The binder covers a patch of shikimate kinase near the enzyme's C-terminus, where a β-strand runs between helices and hydrophobic side chains lie among arginines and acidic residues.

Target sequence: MSEHRSGAEARSSVQTSGADHVVLVGMMGSGKTRVGRQLAGRLGLAFVDSDEQIERRHGRTVREIFETDGEPAFRRLEAEALAAAVGSPARSVIAAAGGVVLDARNRELLARAGTVVWLRARPEVLATRVGDHDHRPLLGDDALGVLRRLDAERTPLYREVADAVLDVGELSPDEAAARIAELVA

Starting minibinder, 67 residues: MRRDRDVAFWYRGRFVRVRADGPNPPLIQRLYEEYERRLEAGEVASPAELLAESPYSEEEFERALAQ

Structure prediction before any mutation:
């Protein structure tokens, strides 16, 4: 017995654009922005950073938006920025925000965006990257513990969306970009 | 096993591709299956770490890649 709407669901195959973007995902401190800029330069493509795009459009930092308007409001802006970047007909390198994978709709967009590369680094490396200056007392002594917890939570989601995994803990941004350029050539 | 899309990982100077629809060299298939199993179990391991733990020589792995 056929239940469910039979005709209305046949259509969700709408392609985002046909452009085969290169999308970088990964934790804060994995180097998505720096790698993404180097990669875009190597490929002759536009570079889009989702957080920077949000900040430019709203005249406020991501931190300010998050703190003033709350996480649900920020996650909507984050999802809108991802959809706009992925929907562009101009092939681009897209640095996606580290938390973008938490939303199932965003993961569906990423599945159709082109080549998704997960820039992976161990939490110990991430901790040095986010606090490699003497201005880290506000992170306290548990910054590594927080990063380990977030990494464990997000790792399955990054793997779910990734077409490729690149360990970047011992790579410069230029070295990482070179490897990704080889993958997508 | 998850076969819904190809996935690649970086090892020794190149991306190694695991094909969703196969065929994959047996060594590559085993390495990927173990990687996925560990990921599902909450164990964090890279493909390079798994190869270092495996009984396969670097020559055997490189030969498999040449397929």
């Amino acid at each position: 017995m056929s239940e469910h709407r039979s005709g209305a669901e046949a259509r969700s195959s709408v392609q985002t654009s046909g452009a085969d973007h290169v999308v970088l995902v990964g934790m804060m401190g994995s180097g998505k922005t720096r790698v993404g800029r180097q990669l875009a330069g190597r490929l002759g493509l536009a570079f889009v950073d989702s957080d920077e795009q949000i900040e430019r459009r709203h005249g406020r930092t991501v931190r300010e938006i998050f703190e003033t308007d709350g996480e649900p409001a920020f996650r909507r802006l984050e999802a809108e920025a991802l959809a706009a970047a992925v929907g562009s007909p101009a092939r681009s390198v897209i640095a996606a925000a580290g938390g973008v994978v938490l939303d199932a709709r965003n993961r569906e967009l990423l599945a159709r965006a082109g080549t998704v590369v997960w820039l992976r680094a161990r939490p110990e490396v991430l901790a040095t990257r986010v606090g490699d200056h003497d201005h880290r007392p506000l992170l306290g002594d548990d910054a590594l513990g927080v990063l380990r917890r977030l990494d464990a939570e997000r790792t399955p989601l990054y793997r779910e969306v990734a077409d490729a995994v690149l360990d970047v803990g011992e790579l410069s941004p230029d070295e990482a970009a070179a490897r990704i350029a080889e993958l997508v050539a | 096993m998850r076969r819904d899309r190809d996935v690649a990982f970086w090892y020794r100077g190149r991306f190694v591709r695991v094909r969703a629809d196969g065929p994959n060299p047996p060594l590559i298939q085993r390495l990927y299956e173990e990687y996925e199993r560990r990921l599902e179990a909450g164990e964090v391991a890279s493909p390079a770490e798994l190869l270092a733990e495996s009984p396969y020589s670097e020559e055997e792995f490189e030969r498999a890649l040449a397929q």

Every structure and every effect on binding described here comes from computation, not experiment.

The binder's first strand pairs with the target's strand, while its first helix lies against target Arg159. Each mutant is built on the running best and compared with it, beginning with the starting design.

Ala8→Leu enlarges a residue in the binder's first strand that makes backbone hydrogen bonds with target Asp163 and Val165 and rests on Ala164. If leucine is introduced here, binding is predicted to weaken, so alanine stays. The mutant has no reliable docked position, possibly because a bulky side chain fits poorly where the strands meet.

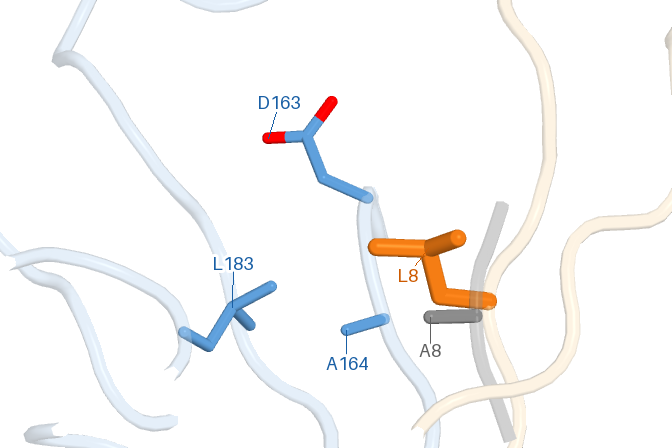
Ala8→Leu near target Asp163, Ala164 and Leu183, with the old side chain gray, the new one orange and target residues blue. Dashes in these pictures mark polar contacts in a single prediction; the discussion ignores those that don't recur across predictions.

Leu39→Phe alters a first-helix residue that lies against target Thr155 and Arg159. This mutant is expected to come out ahead of the running best, and it takes over that role. The binder shifts, placing Phe39 against target Arg120, Ala121, Arg122 and Asp167, with a backbone hydrogen bond to Arg122. Binder Tyr35 gains a hydrogen bond to target Asp167, binder Glu36 a salt bridge to Arg120, and binder Arg5 a contact with Glu160. The flat ring probably suits the long arginine side chains.

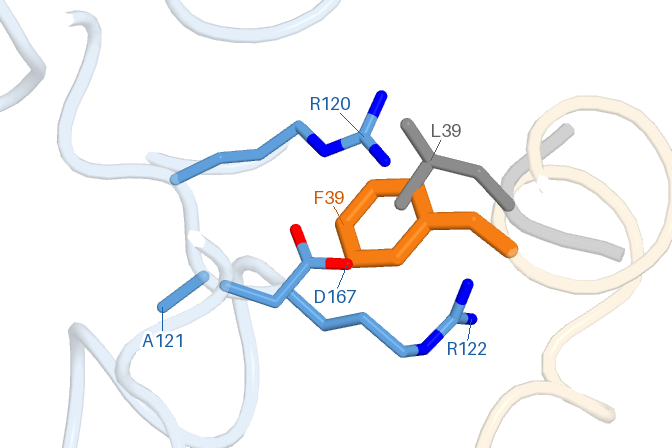
Leu39→Phe beside target Arg120, Ala121, Arg122 and Asp167, with the old binder laid onto the new pose.

Glu36→Trp replaces the first-helix carboxylate that bridges target Arg120 and Arg159. The model says this weakens the interface, and glutamate is retained. No dependable pose emerges, plausibly because a large neutral ring cannot replace the charge pairing.

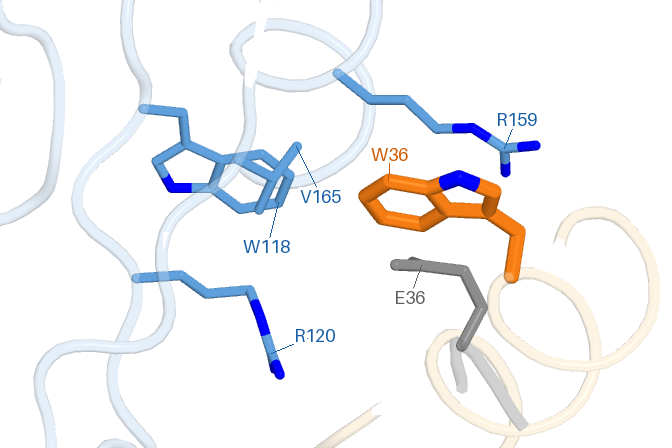
Glu36→Trp with target Trp118, Arg120, Arg159 and Val165.

Phe15→Lys puts a charge in the binder's second strand, where the ring touches target Ala164, Arg179 and Leu183. Predicted binding is greatly weakened relative to the running best, and lysine is set aside. The complex cannot be modelled with confidence. A positive charge is probably unwelcome between hydrophobic residues and an arginine.

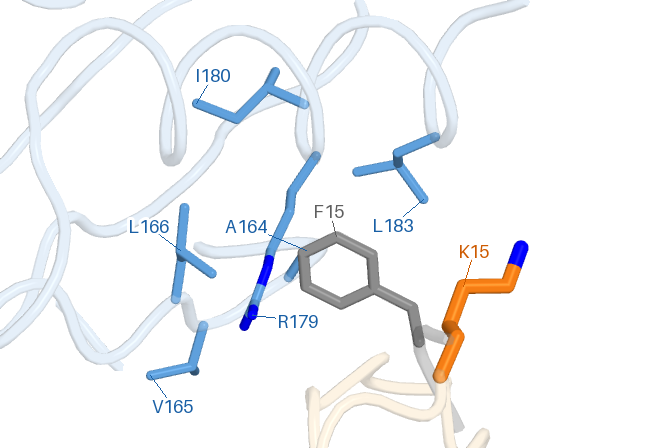
Phe15→Lys facing target Ala164, Leu166, Arg179 and Leu183.

Phe15→Pro takes the same ring away from target Ala164, Arg179 and Leu183. Computed against the running best, the outcome is positive for binding, and proline is carried forward. The pose shifts, with Pro15 meeting target Glu182 and Leu183. Binder Trp10 gains contacts with target Ala164 and Val165 and a hydrogen bond to the Arg179 backbone, while binder Arg5 leaves Glu160. A compact, uncharged residue may let the neighbouring tryptophan settle closer.

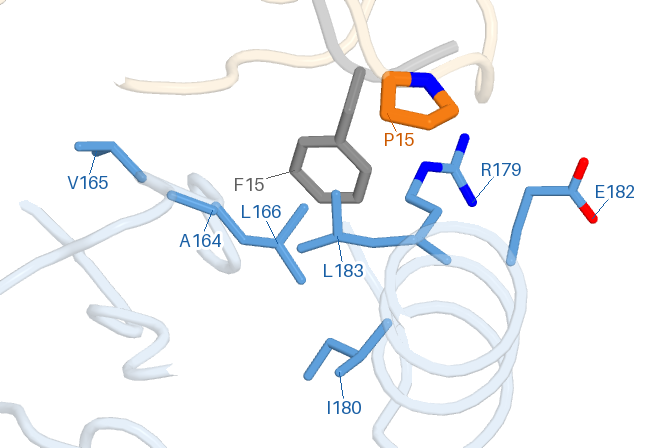
Phe15→Pro with target Ala164, Arg179, Glu182 and Leu183.

Phe39→Arg exchanges the ring nestled against target Arg120, Ala121, Arg122 and Asp167 for a positive side chain. It is predicted to make a far looser binder, so Phe39 remains. The binder's placement becomes uncertain. Repulsion from the target's arginines may outweigh any attraction to Asp167.

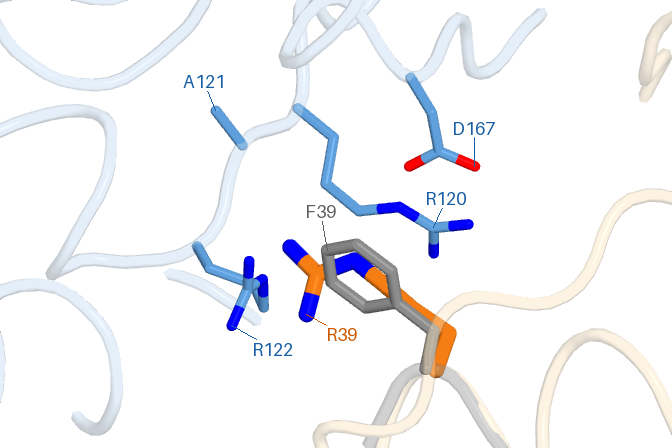
Phe39→Arg among target Arg120, Ala121, Arg122 and Asp167.

Phe39→Val offers that same site a small hydrophobic residue. With valine introduced, binding is expected to weaken sharply, and phenylalanine again stays. No convincing pose is found. Hydrophobicity alone seems insufficient: valine has less reach than the ring, and its β-branching is unfavorable in helices.

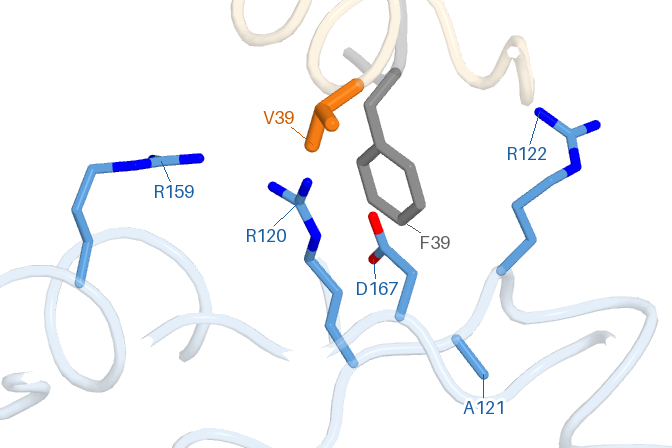
Phe39→Val laid onto the earlier design's pose, near target Arg120, Arg122, Arg159 and Asp167.

Glu40→Met removes a first-helix salt bridge to target Arg159. By prediction, it should come out far behind the running best, and it is dropped. Methionine only grazes target Thr155 and Arg159, although binder Tyr35 gains packing against Asp167. The lost charge pair is the likely cost.

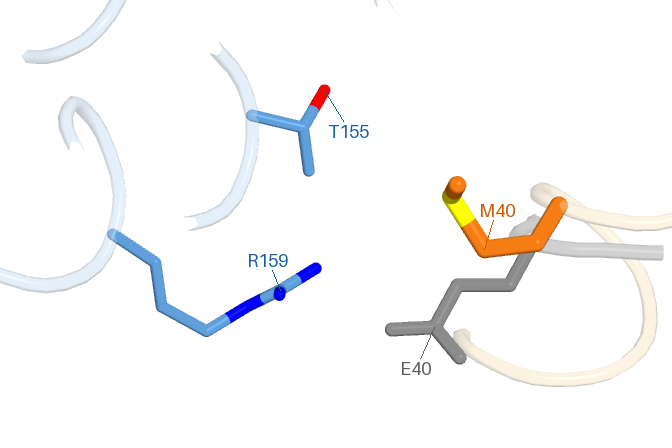
Glu40→Met beside target Thr155 and Arg159.

Trp10→Asp replaces a first-strand ring that spans target Ala164, Val165, Leu166, Arg179 and Leu183 and hydrogen-bonds to the Arg179 backbone. The modelled interface weakens, so tryptophan is kept. Aspartate still touches Leu166 and Arg179 and forms a salt bridge with the latter, while binder Glu49 now lies near the similarly charged target Glu170. An ion pair apparently cannot make up for broad nonpolar coverage.

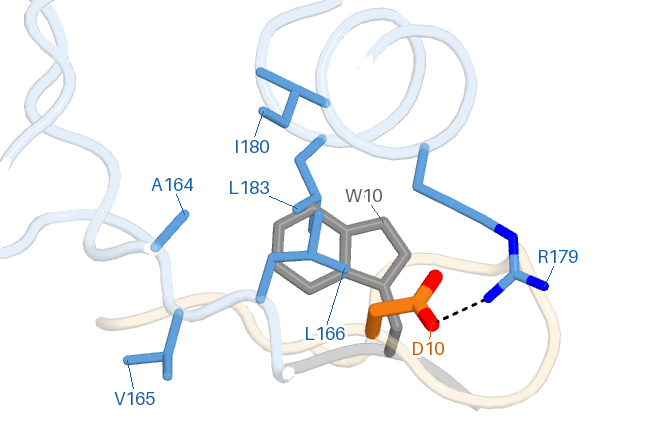
Trp10→Asp with target Ala164, Val165, Leu166, Arg179 and Leu183.

Glu36→Lys reverses the charge that pairs with target Arg120 and Arg159. The computed call is much weaker binding than the running best, leaving Glu36 in place. There is no trustworthy pose, but repulsion is a natural explanation. Together with the tryptophan mutant, this suggests that the position needs its negative charge.

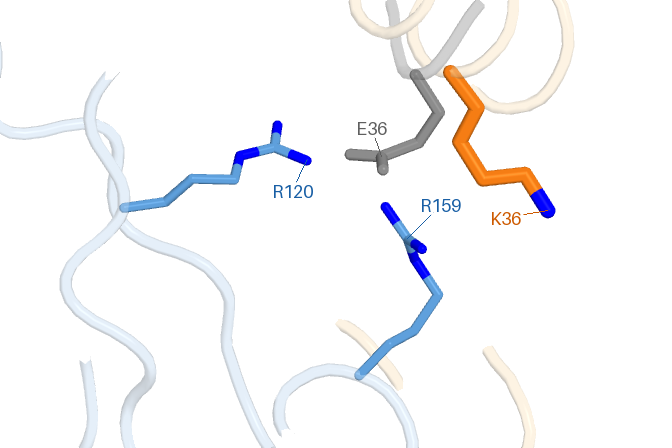
Glu36→Lys laid onto the earlier design's pose, with target Arg120 and Arg159.

Arg5→Leu, Trp10→Val and Phe39→Asn come together. In the running best, loop residue Arg5 forms a salt bridge with target Asp163, Trp10 covers the surface around Leu166, and Phe39 lies against Arg120 and Arg122. The computed outcome is strongly negative for binding, and none is adopted. The mutant cannot be placed reliably. Losing both rings and a salt bridge could explain this, but the effects cannot be separated.

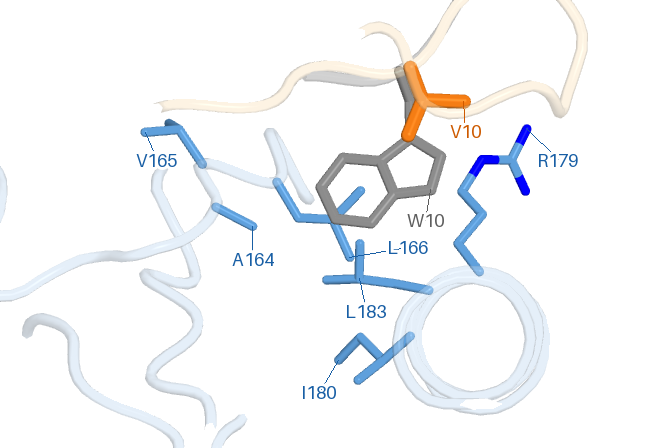
Trp10→Val in the combined mutant, laid onto the earlier design's pose near target Ala164, Leu166, Arg179 and Leu183.

Ala8→Leu returns, now alongside Pro15 and Phe39, with the alanine still bonded to target Asp163 and Val165 and touching Ala164. The prediction is a much looser binder, so Ala8 stays. This time leucine keeps those interactions and reaches target Leu183. Binder Glu40 gains a backbone hydrogen bond to target Arg122, but binder Pro15 loses Glu182. Despite the added contacts, extra bulk may disturb the fit in both backgrounds.

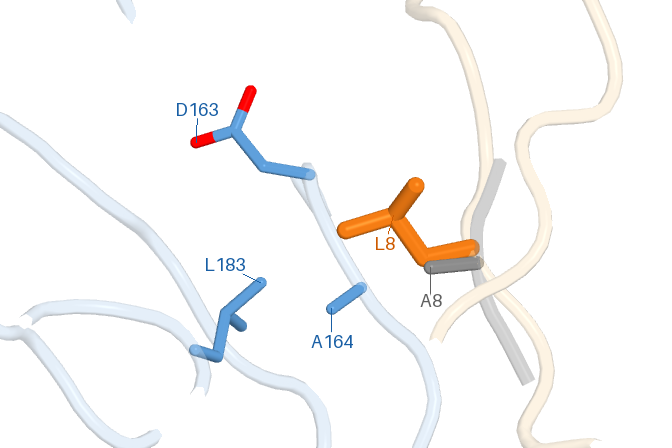
Ala8→Leu next to target Asp163, Ala164 and Leu183.

Gly13→His adds a side chain to the loop between the binder's strands, where glycine only brushes target Arg179. If histidine is introduced, binding is predicted to improve greatly, and this becomes the running best. His13 rests against Arg179, and binder Arg12 gains a backbone hydrogen bond to the same residue. The ring probably gives the arginine a packing surface that glycine cannot supply.

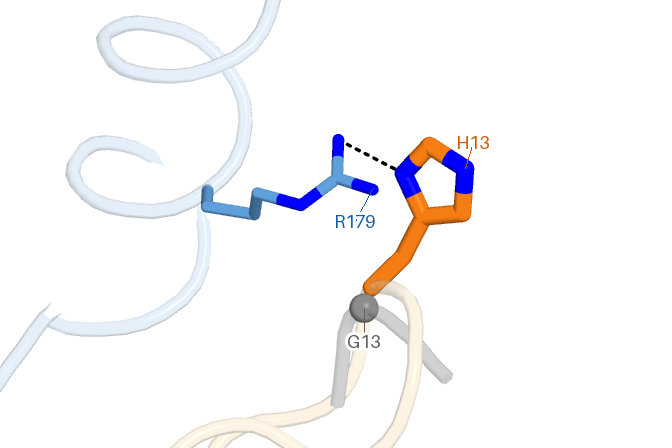
Gly13→His beside target Arg179.

Pro23→Arg changes a binder loop residue with no lasting target contact. It is expected to come out level with the running best, which stays as it is. Arginine finds no steady partner either, presumably because the position lies outside the interface.

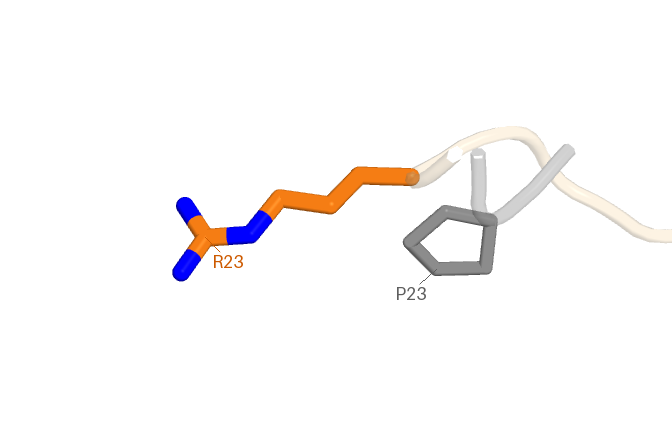
Pro23→Arg, with no target residue close enough to draw.

Leu50→Ala trims a second-helix residue that also makes no consistent contact with the target. The model says it weakens the interface severely, so the running best is unchanged. Alanine likewise stays off the target, yet binder Arg12 loses its hydrogen bond to target Arg179. Altered packing within the binder is possible, but the local contacts do not explain the result.

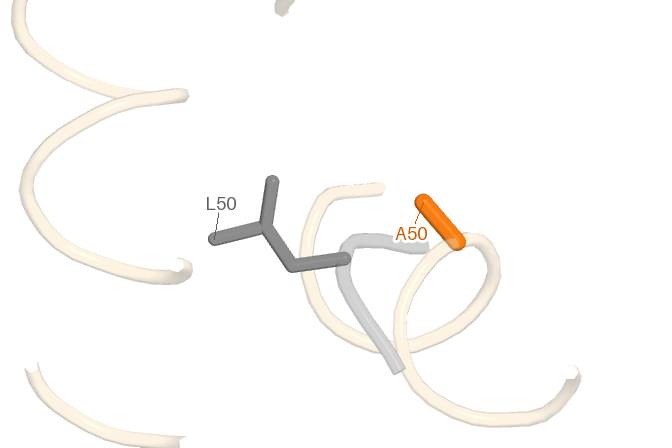
Leu50→Ala, with no target residue near enough to show.

Pro23→Arg, Pro47→Phe and Leu50→Ala combine the loop substitution with two in the second helix, all at positions lacking steady target contact. Predicted binding is improved relative to the running best, and all three are carried forward. Phe47 just skims target Asp167, Arg23 and Ala50 remain unengaged, and binder Tyr35 gains a hydrogen bond to target Arg120. Phenylalanine might restore internal packing lost with Leu50, but it is never tried alone and cannot take the credit.

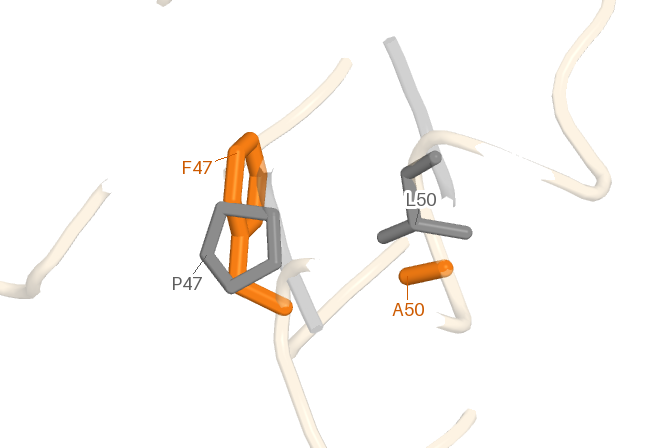
Pro47→Phe and Leu50→Ala, with no target residue within drawing range.

Val7→Arg lengthens a first-strand residue that touches target Ala164. Computed against the running best, the outcome is about flat for binding, and valine stays. Arginine lies along target Arg159 and hydrogen-bonds to its backbone, while binder Glu49 is no longer close to target Glu170. Repulsion between the two arginines may cancel these benefits.

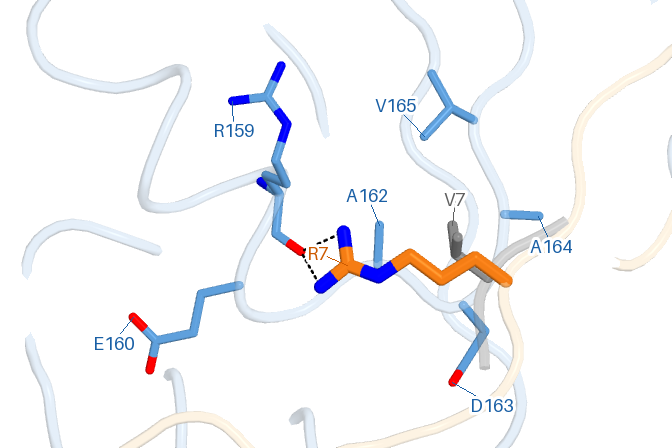
Val7→Arg near target Arg159, Glu160, Asp163 and Ala164.

The best design overall carries Gly13→His, Phe15→Pro, Pro23→Arg, Leu39→Phe, Pro47→Phe and Leu50→Ala. Its interface is modelled with confidence, and it is predicted to bind far better than the start.

Final sequence: MRRDRDVAFWYRHRPVRVRADGRNPPLIQRLYEEYERRFEAGEVASFAEALAESPYSEEEFERALAQ

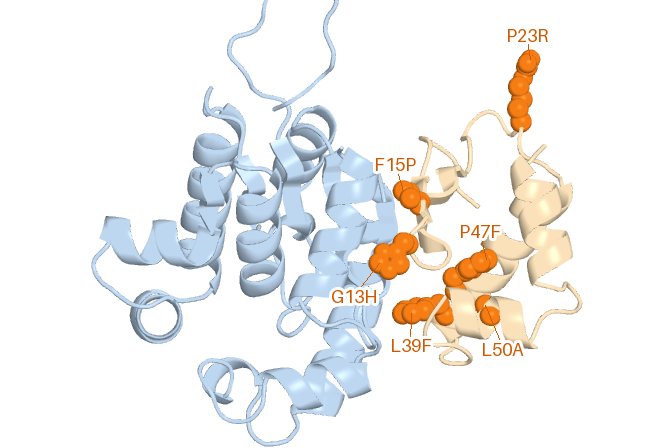
The whole final complex, with the target pale blue, the binder pale orange and side chains that differ from the start as orange spheres.

Against this target, the predictions favor a binder that pairs a strand with target Asp163 and Val165, keeping a small alanine at binder position 8. Beside it, they favor tryptophan at 10 to cover the hydrophobic surface, histidine at 13 against target Arg179, and compact proline at 15 by Glu182 and Leu183. On the binder's first helix, they favor phenylalanine at 39 against target Arg120 and Arg122, with glutamates at 36 and 40 to meet the charges of Arg120 and Arg159. Binder Arg5 and Tyr35 add polar contacts, though neither is varied alone.

The predictions argue against extra bulk at binder position 8, positive charge at 15, 36 or 39, giving up the rings at 10 and 39, and removing the negative charge at 36 or 40. Positions outside the interface also need care: alanine at 50 is strongly disfavored by itself, yet belongs to a favored combination with Arg23 and Phe47.